# Editing a nanobody against a DRBM domain-containing protein

The target is a DRBM domain-containing protein from Clupeocephala.

Target sequence: NEELPLLSAPPQVLKESGPPHMKSFLTRVSVGEFSAEGEGNSKKLSKKRAALSILQDLKKLPFTPLPRLNSPRPPTSR

Starting nanobody (both chains are numbered sequentially, without an antibody scheme): QVQLVETGGGLVQPGGSLKLSCAASGSISSLDLTGWYRQAPGKQRELVATMLDDGSTLSEDSVKGRFTISRDNAKNTVYLQMNSLKPEDTAVYYCNALGLSDDTALYWGQGTQVTVSS

Here is the predicted structure of the unmutated complex.
């Protein structure tokens, strides 16, 4: 079996909004060609929610790990 | 780097129990998600159970109440306790781990076969 991990870009906080006592964070997690976003009232929670959202996409990855070390950046709106 | 190795699969009768182990070669305490997926012949891999870094867990409805995920950080091992097994649970079971601290890193084990049959 291949033992190389599938590597992707670090989680990215895409947006921080709201007043200081009611901050909202939107974070993107990417694994291979899949990405998911999560929103929460802390960076940790938004990352956790993004990671939970990507779990269903992980079942779609090929059984063999993706060997590339540089991941495609997901499309972004401009 | 983390390598994951599953053990504990086997042949079991309906209603029986098995406990799967997933031993990691690196520290699992820094990983954000650890979990179990399964794949039956001719079907897509499906999520079974996952554990977050705060210890909270999530299980698919079809196994809720029957399967329990747990973790022993001192042994670098994730477990799946499977009770009240049904023939529909027959599959290869894979553990995985997702680390999000610096880079996103996804690790898969090689799988262990579970067969539930008379």
């Amino acid at each position: 079996n291949e033992e190389l991990p599938l590597l992707s870009a670090p989680p990215q906080v895409l947006k921080e909004s709201g007043p200081p006592h009611m901050k909202s964070f939107l974070t993107r997690v990417s694994v291979g060609e899949f990405s998911a976003e999560g929103e929460g009232n802390s960076k940790k929670l938004s990352k956790k929610r993004a990671a939970l959202s990507i779990l269903q996409d992980l079942k779609k990855l090929p059984f063999t790990p993706l060997p590339r070390l540089n991941s495609p950046r997901p499309p972004t709106s401009r | 780097q983390v390598q994951l190795v599953e053990t504990g699969g086997g042949l079991v009768q309906p209603g029986g129990s098995l406990k799967l182990s997933c031993a990691a070669s690196g520290s699992i305490s820094s990983l954000d998600l650890t979990g179990w997926y399964r794949q039956a012949p001719g079907k897509q891999r499906e999520l079974v159970a996952t554990m977050l870094d705060d210890g909270s867990t999530l299980s698919e409805d079809s196994v809720k109440g029957r399967f329990t995920i747990s973790r022993d950080n001192a042994k670098n091992t994730v477990y799946l306790q499977m009770n009240s097994l049904k023939p529909e649970d027959t599959a290869v079971y894979y553990c995985n781990a997702l680390g999000l601290s610096d880079d996103t890193a996804l690790y898969w084990g090689q799988g262990t076969q579970v067969t539930v049959s008379s």

All structures here are predicted, and each edit's effect is inferred from a computed assessment of the interface rather than measured.

## The three binding loops

How do L33M in CDR1 and L98R in CDR3 affect the starting design?

Result: The mutant ranks lower, so the starting design remains the current lead. Binder Leu33 rests against target helix residues Ala51 and Leu55, while binder Leu98 grazes target Val31 and Ala51. The mutant cannot be placed reliably. Arginine's charge may suit this nonpolar patch poorly, but the edits are not separated.

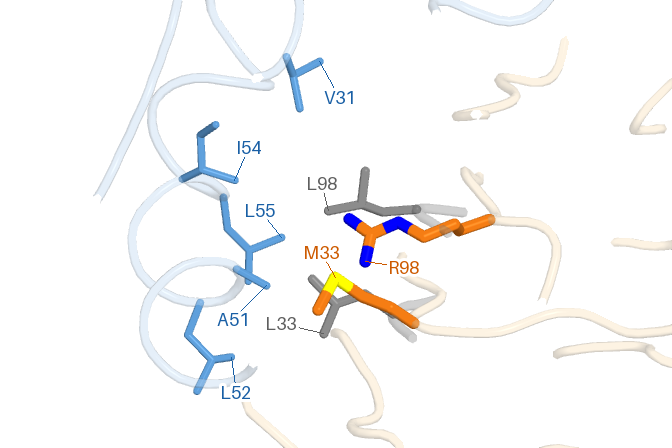
L33M and L98R laid onto the earlier pose near target Val31, Ala51 and Leu55, with old side chains gray, new ones orange and target residues blue. Dashes in these pictures mark polar contacts in a single prediction; some don't hold up in repeat predictions, and the text doesn't count them.

What does D102I in CDR3 do?

Result: The ranking is essentially unchanged, and the edit is dropped. Binder Asp102 only brushes target Pro10, so its charge may matter little. Isoleucine's position is uncertain.

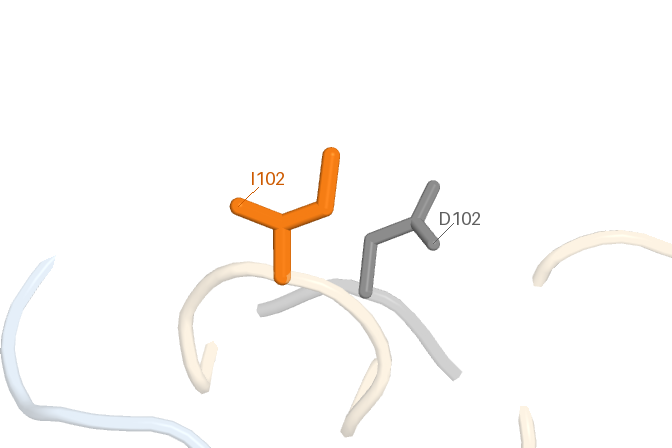
D102I, with no target residue close enough to be drawn.

How does Y107P in CDR3 fare?

Result: The calculation disfavors it. Binder Tyr107 lies against target Pro5, and the mutant has no dependable pose. Proline removes the aromatic ring and restricts the backbone, either of which could unsettle this end of the loop.

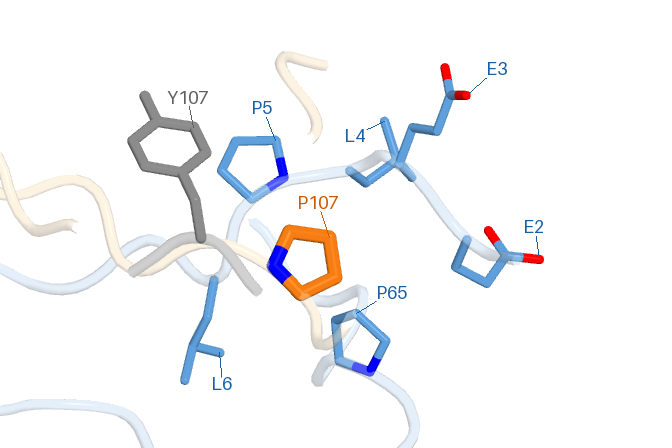
Y107P laid onto the earlier pose near target Leu4, Pro5 and Leu6.

What happens with S56P in CDR2?

Result: This mutant ranks below the current lead. Binder Ser56 has no lasting target contact and the mutant's pose is unresolved, so contacts do not explain the outcome. Proline might distort CDR2.

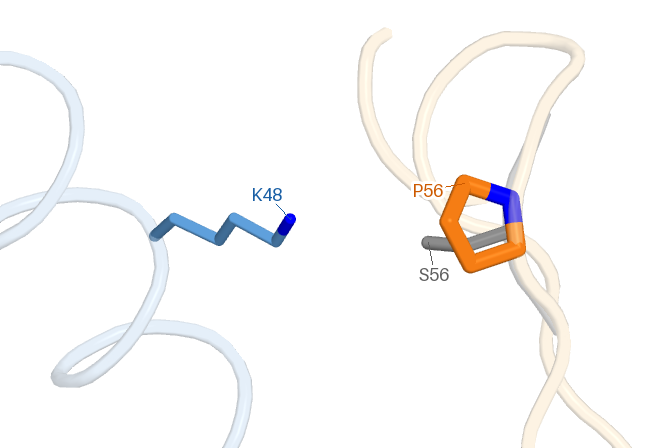
S56P laid onto the earlier pose near target Lys48.

## CDR3 and the helix-facing side of CDR1

What is the effect of D103T in CDR3?

Result: It is computed to be neutral and is not kept. Binder Asp103 skims target Ser8 and Pro10, and threonine adds only a light touch on target Leu7. Elsewhere, binder Tyr37 meets target Leu58 and binder Arg45 hydrogen-bonds to the backbone of target Leu61, without lifting the rank.

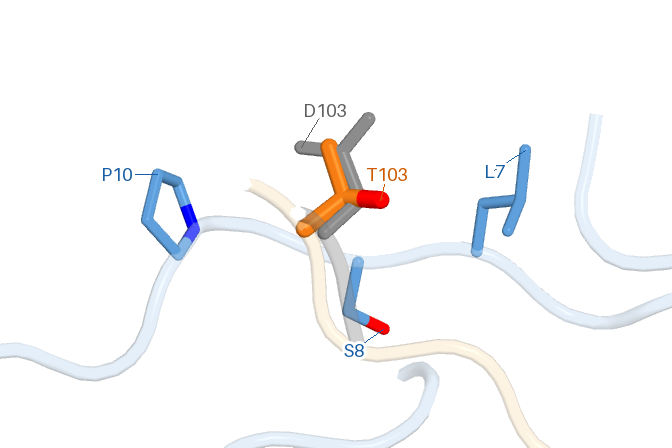
D103T beside target Leu7, Ser8 and Pro10.

How do L33V and L106Y fare together?

Result: The pair ranks about level with the current lead, which stays. Binder Leu33 covers target Ala51 and Leu55. In CDR3, Leu106 makes a backbone hydrogen bond with target Leu6 and nestles against target Val31 and Leu58. Without a trustworthy mutant pose, it is unclear whether both edits are tolerated or one offsets the other.

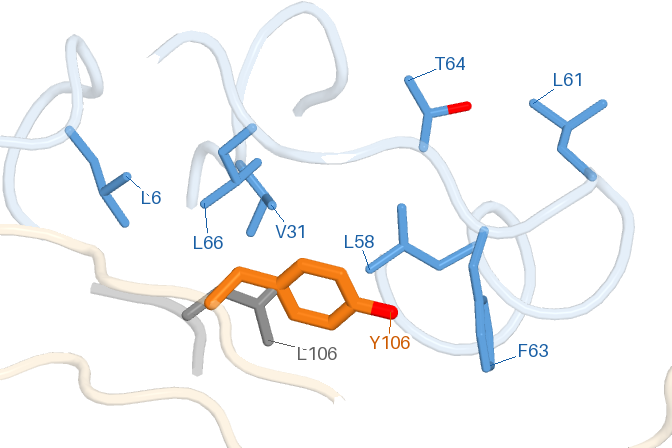
L106Y near target Leu6, Val31, Leu58 and Leu61.

What does L33R do?

Result: It is computed to be unfavorable, and no clear pose emerges. The edit replaces a nonpolar contact on target Ala51 and Leu55 with a positive charge near target Lys48, a likely mismatch on both grounds.

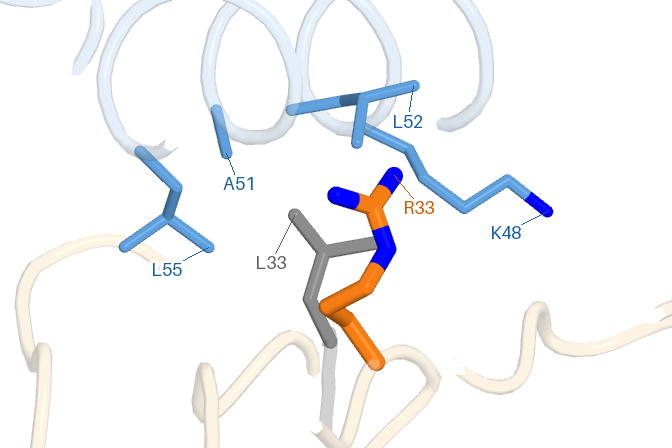
L33R near target Lys48, Ala51, Leu52 and Leu55.

How does D103V compare with the current lead?

Result: The two rank about equally, so aspartate stays. Like threonine, valine sits loosely by target Leu7, Ser8 and Pro10, and binder Arg45 again bonds to the backbone of target Leu61. A short branched side chain appears to add little here, whether polar or not.

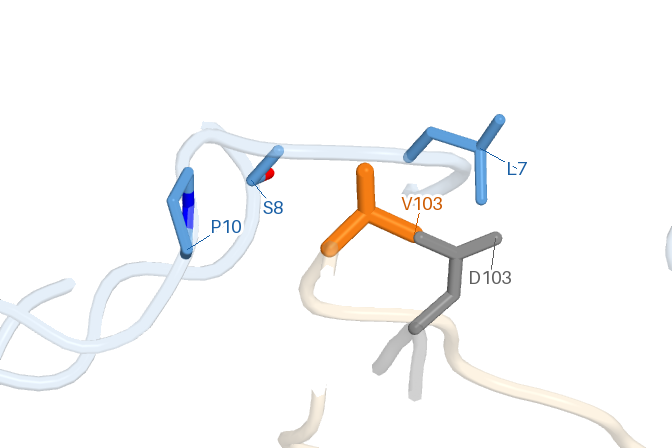
D103V beside target Leu7, Ser8 and Pro10.

## The target's helix and neighboring strands

What follows from combining L52D in CDR2 with D102P in CDR3?

Result: The mutant is favored and becomes the current lead, carrying both edits forward. Binder Leu52 touches target Lys48 and Leu52, whereas aspartate keeps only Lys48. Binder Pro102 brushes target Pro10 as Asp102 did.

Binder Asp54 gains a salt bridge to target Lys44, and binder Leu47 and Leu58 reach target Gln56 and Leu52, respectively. Binder Thr50 loses target Leu55. Extra negative charge beside the lysines plausibly helps, but proline could also steady CDR3, so neither edit can be credited alone.

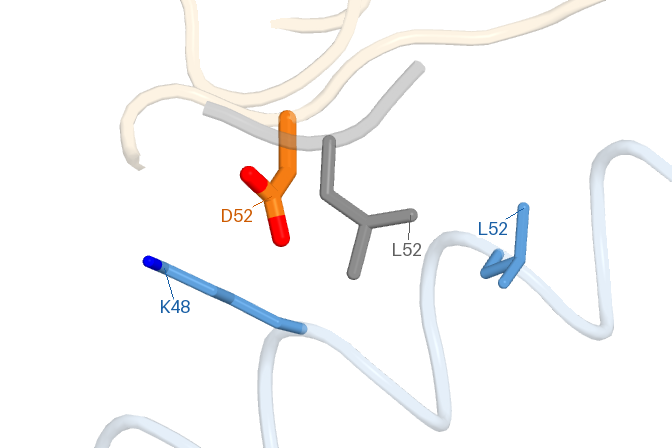
L52D beside target Lys48 and Leu52.

How do the CDR3 edits L98Q and T104S perform?

Result: The calculation strongly disfavors the pair. In the current lead, binder Leu98 presses against target Ala51 and Leu55, and binder Thr104 hydrogen-bonds to the backbone of target Ala9. The mutant's placement is unreliable. Glutamine brings polarity to a greasy surface and serine lacks threonine's methyl group, so either could be responsible.

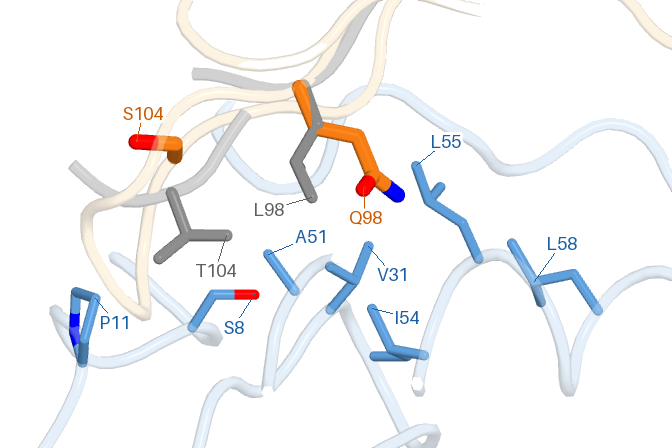
L98Q and T104S laid onto the earlier pose near target Ser8, Val31, Ala51 and Leu55.

What about D103E with Y107G?

Result: This mutant ranks lower. Neither binder Asp103 nor Tyr107 holds a consistent target contact in the current lead, and the mutant's pose is uncertain, so contacts offer no explanation. Glycine may loosen CDR3, though its effect is not isolated.

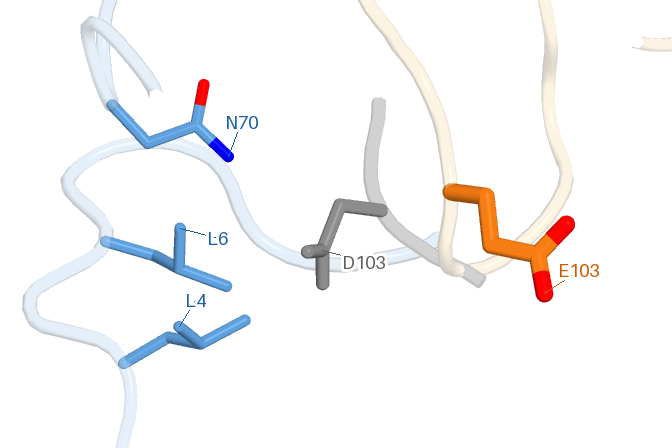
D103E laid onto the earlier pose near target Leu4, Leu6 and Asn70.

What is the effect of L106W?

Result: It is computed to be highly unfavorable. Binder Leu106 sits against target Val31, and the mutant finds no settled pose. Tryptophan's double ring may be too large for this site, although the earlier tyrosine mutant, paired with L33V, held its rank.

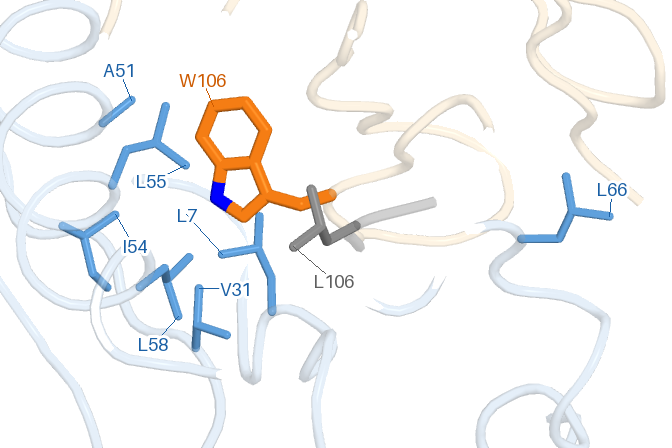
L106W near target Leu7, Val31, Leu55 and Leu58.

How does D103Y fare?

Result: It ranks higher and joins the current lead. Binder Asp103 has no persistent contact at this stage, while tyrosine lightly meets target Ser8 and Pro10. Its ring may cover proline in a way threonine and valine cannot, but such faint contacts explain the gain only partly.

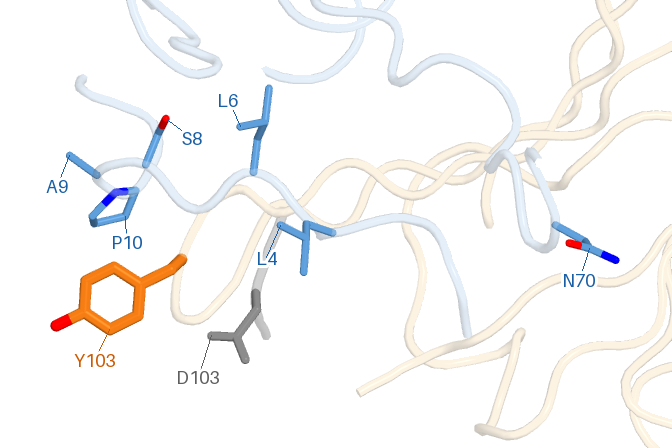
D103Y near target Ser8, Ala9 and Pro10.

What happens with T104Y, one position along?

Result: The mutant falls far below the current lead. Binder Thr104 lies against target Ser8, pairs with it backbone to backbone, and hydrogen-bonds to the backbone of target Ala9. The tyrosine mutant cannot be positioned with confidence. Its bulk probably disrupts this close fit along the strand.

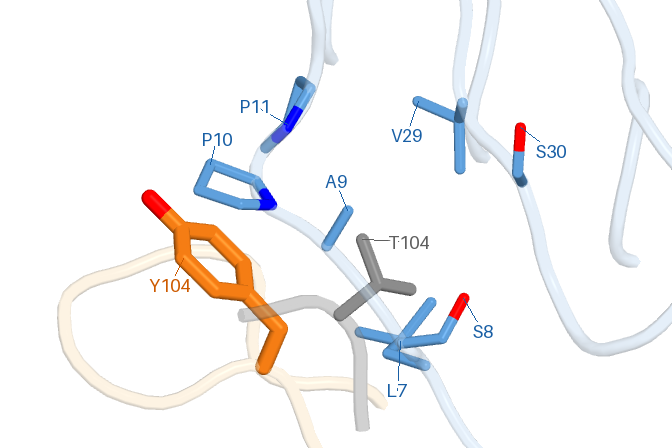
T104Y near target Ser8, Ala9, Pro10 and Pro11.

How does the current lead respond to D52I with Y107P?

Result: The combination is heavily disfavored and yields no reliable pose. Binder Asp52 now forms a salt bridge with target Lys48, which isoleucine cannot make. Tyr107 has no stable target contact here, but Y107P was unfavorable alone, so the lost charge may be only part of the cause.

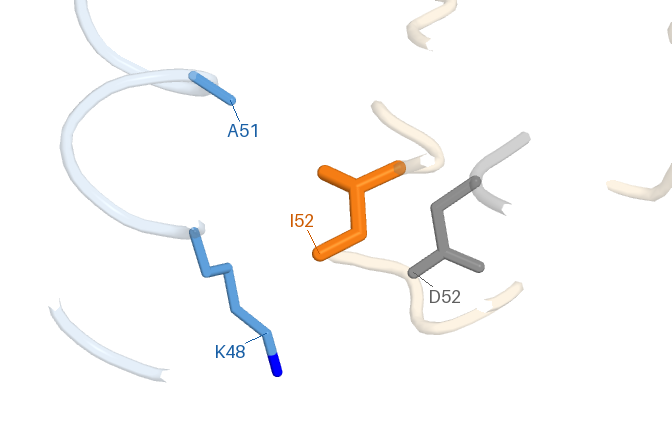
D52I near target Lys48 and Ala51.

## The target's nonpolar surface

What does L106W do with binder Tyr103 in place?

Result: Again it ranks much lower. Binder Leu106 still contacts target Val31, and the mutant's pose remains undefined. Tyr103 apparently does nothing to accommodate tryptophan.

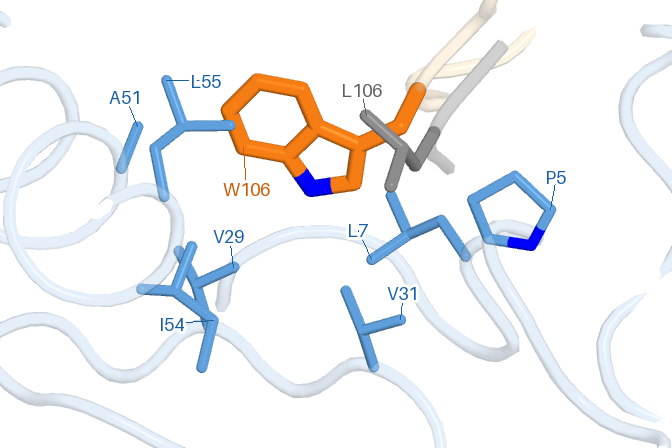
L106W near target Leu7, Val29, Val31 and Leu55.

How does L106I compare?

Result: The calculation shows no real preference, so leucine stays. Isoleucine keeps the contact with target Val31, adds target Leu6 and Leu58, and forms a backbone hydrogen bond with Leu6. A similarly sized side chain seems to fit, yet its extra contacts bring no higher rank.

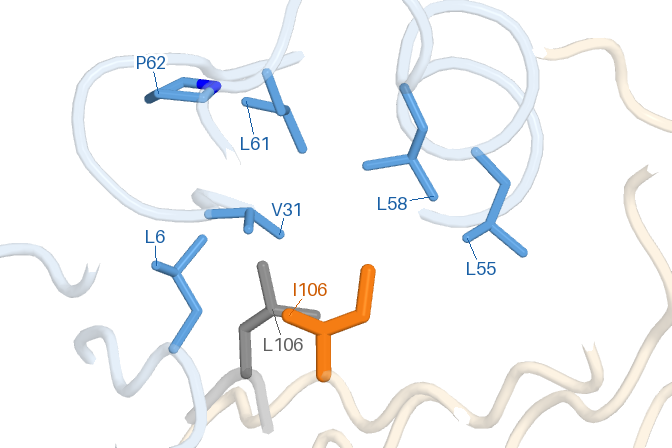
L106I among target Leu6, Val31, Leu58 and Leu61.

What is the effect of L33F in CDR1?

Result: It is computed to be strongly favorable and enters the current lead. Binder Leu33 covers target Ala51, Leu52 and Leu55, and phenylalanine keeps these while extending to target Lys48. Binder Tyr37 and Arg45 also gain contacts with target Leu61, and binder Leu58 reaches target Gln56. The broad, uncharged ring probably fills the space over the small Ala51 and seats the nanobody better against the helix.

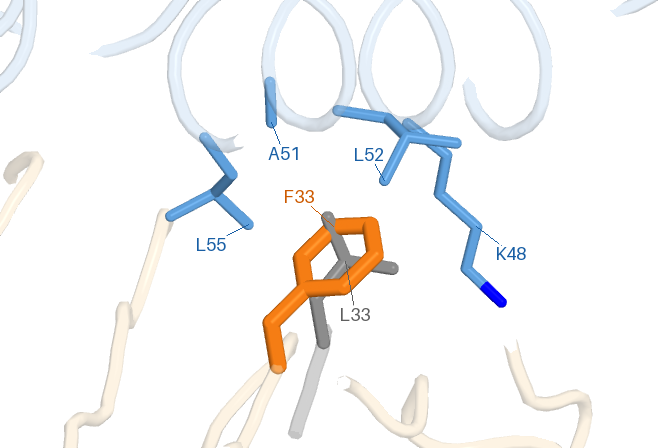
L33F against target Lys48, Ala51, Leu52 and Leu55.

## The whole interface

The best design carries L33F, L52D, D102P and D103Y. It ranks far above the start, and its predicted interface is moderately confident.

Final sequence: QVQLVETGGGLVQPGGSLKLSCAASGSISSLDFTGWYRQAPGKQRELVATMDDDGSTLSEDSVKGRFTISRDNAKNTVYLQMNSLKPEDTAVYYCNALGLSPYTALYWGQGTQVTVSS

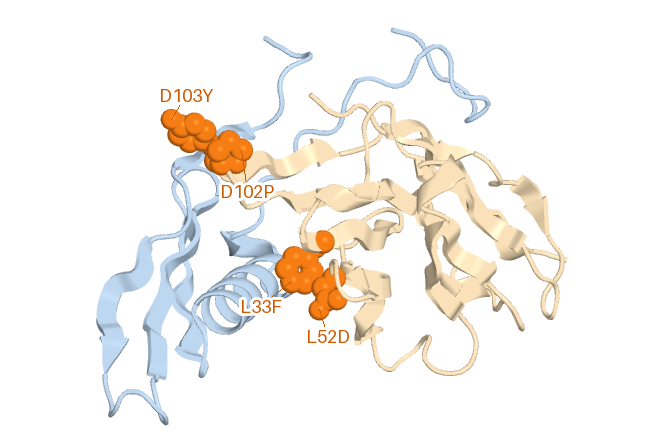
The final complex, with the target pale blue, the binder pale orange and side chains that differ from the start as orange spheres.

What does this target want from a binder?

On the target helix around Ala51, Leu52 and Leu55, the predictions favor nonpolar cover: phenylalanine at binder position 33, supported by binder Leu98 and Leu100. Beside it, target Lys44 and Lys48 appear to suit acidic partners. Binder Asp52, Asp53 and Asp54 all form salt bridges with Lys48, and Asp54 also pairs with Lys44.

Along the target strand from Leu6 to Ala9, the modelled CDR3 makes backbone hydrogen bonds through positions 104 and 106. The predictions favor threonine at 104, leucine or isoleucine at 106 against target Val31, and tyrosine at 103 by target Pro10. Binder framework residues Tyr37, Arg45, Tyr94 and Trp108 hold the target stretch from Leu55 to Pro65, though none was edited.

The single edits that the predictions advise against are arginine at binder position 33, proline at 56 or 107, tyrosine at 104 and tryptophan at 106. Charged or polar residues at 98 and loss of the acid at 52 are also suspect, but were tried only alongside other edits.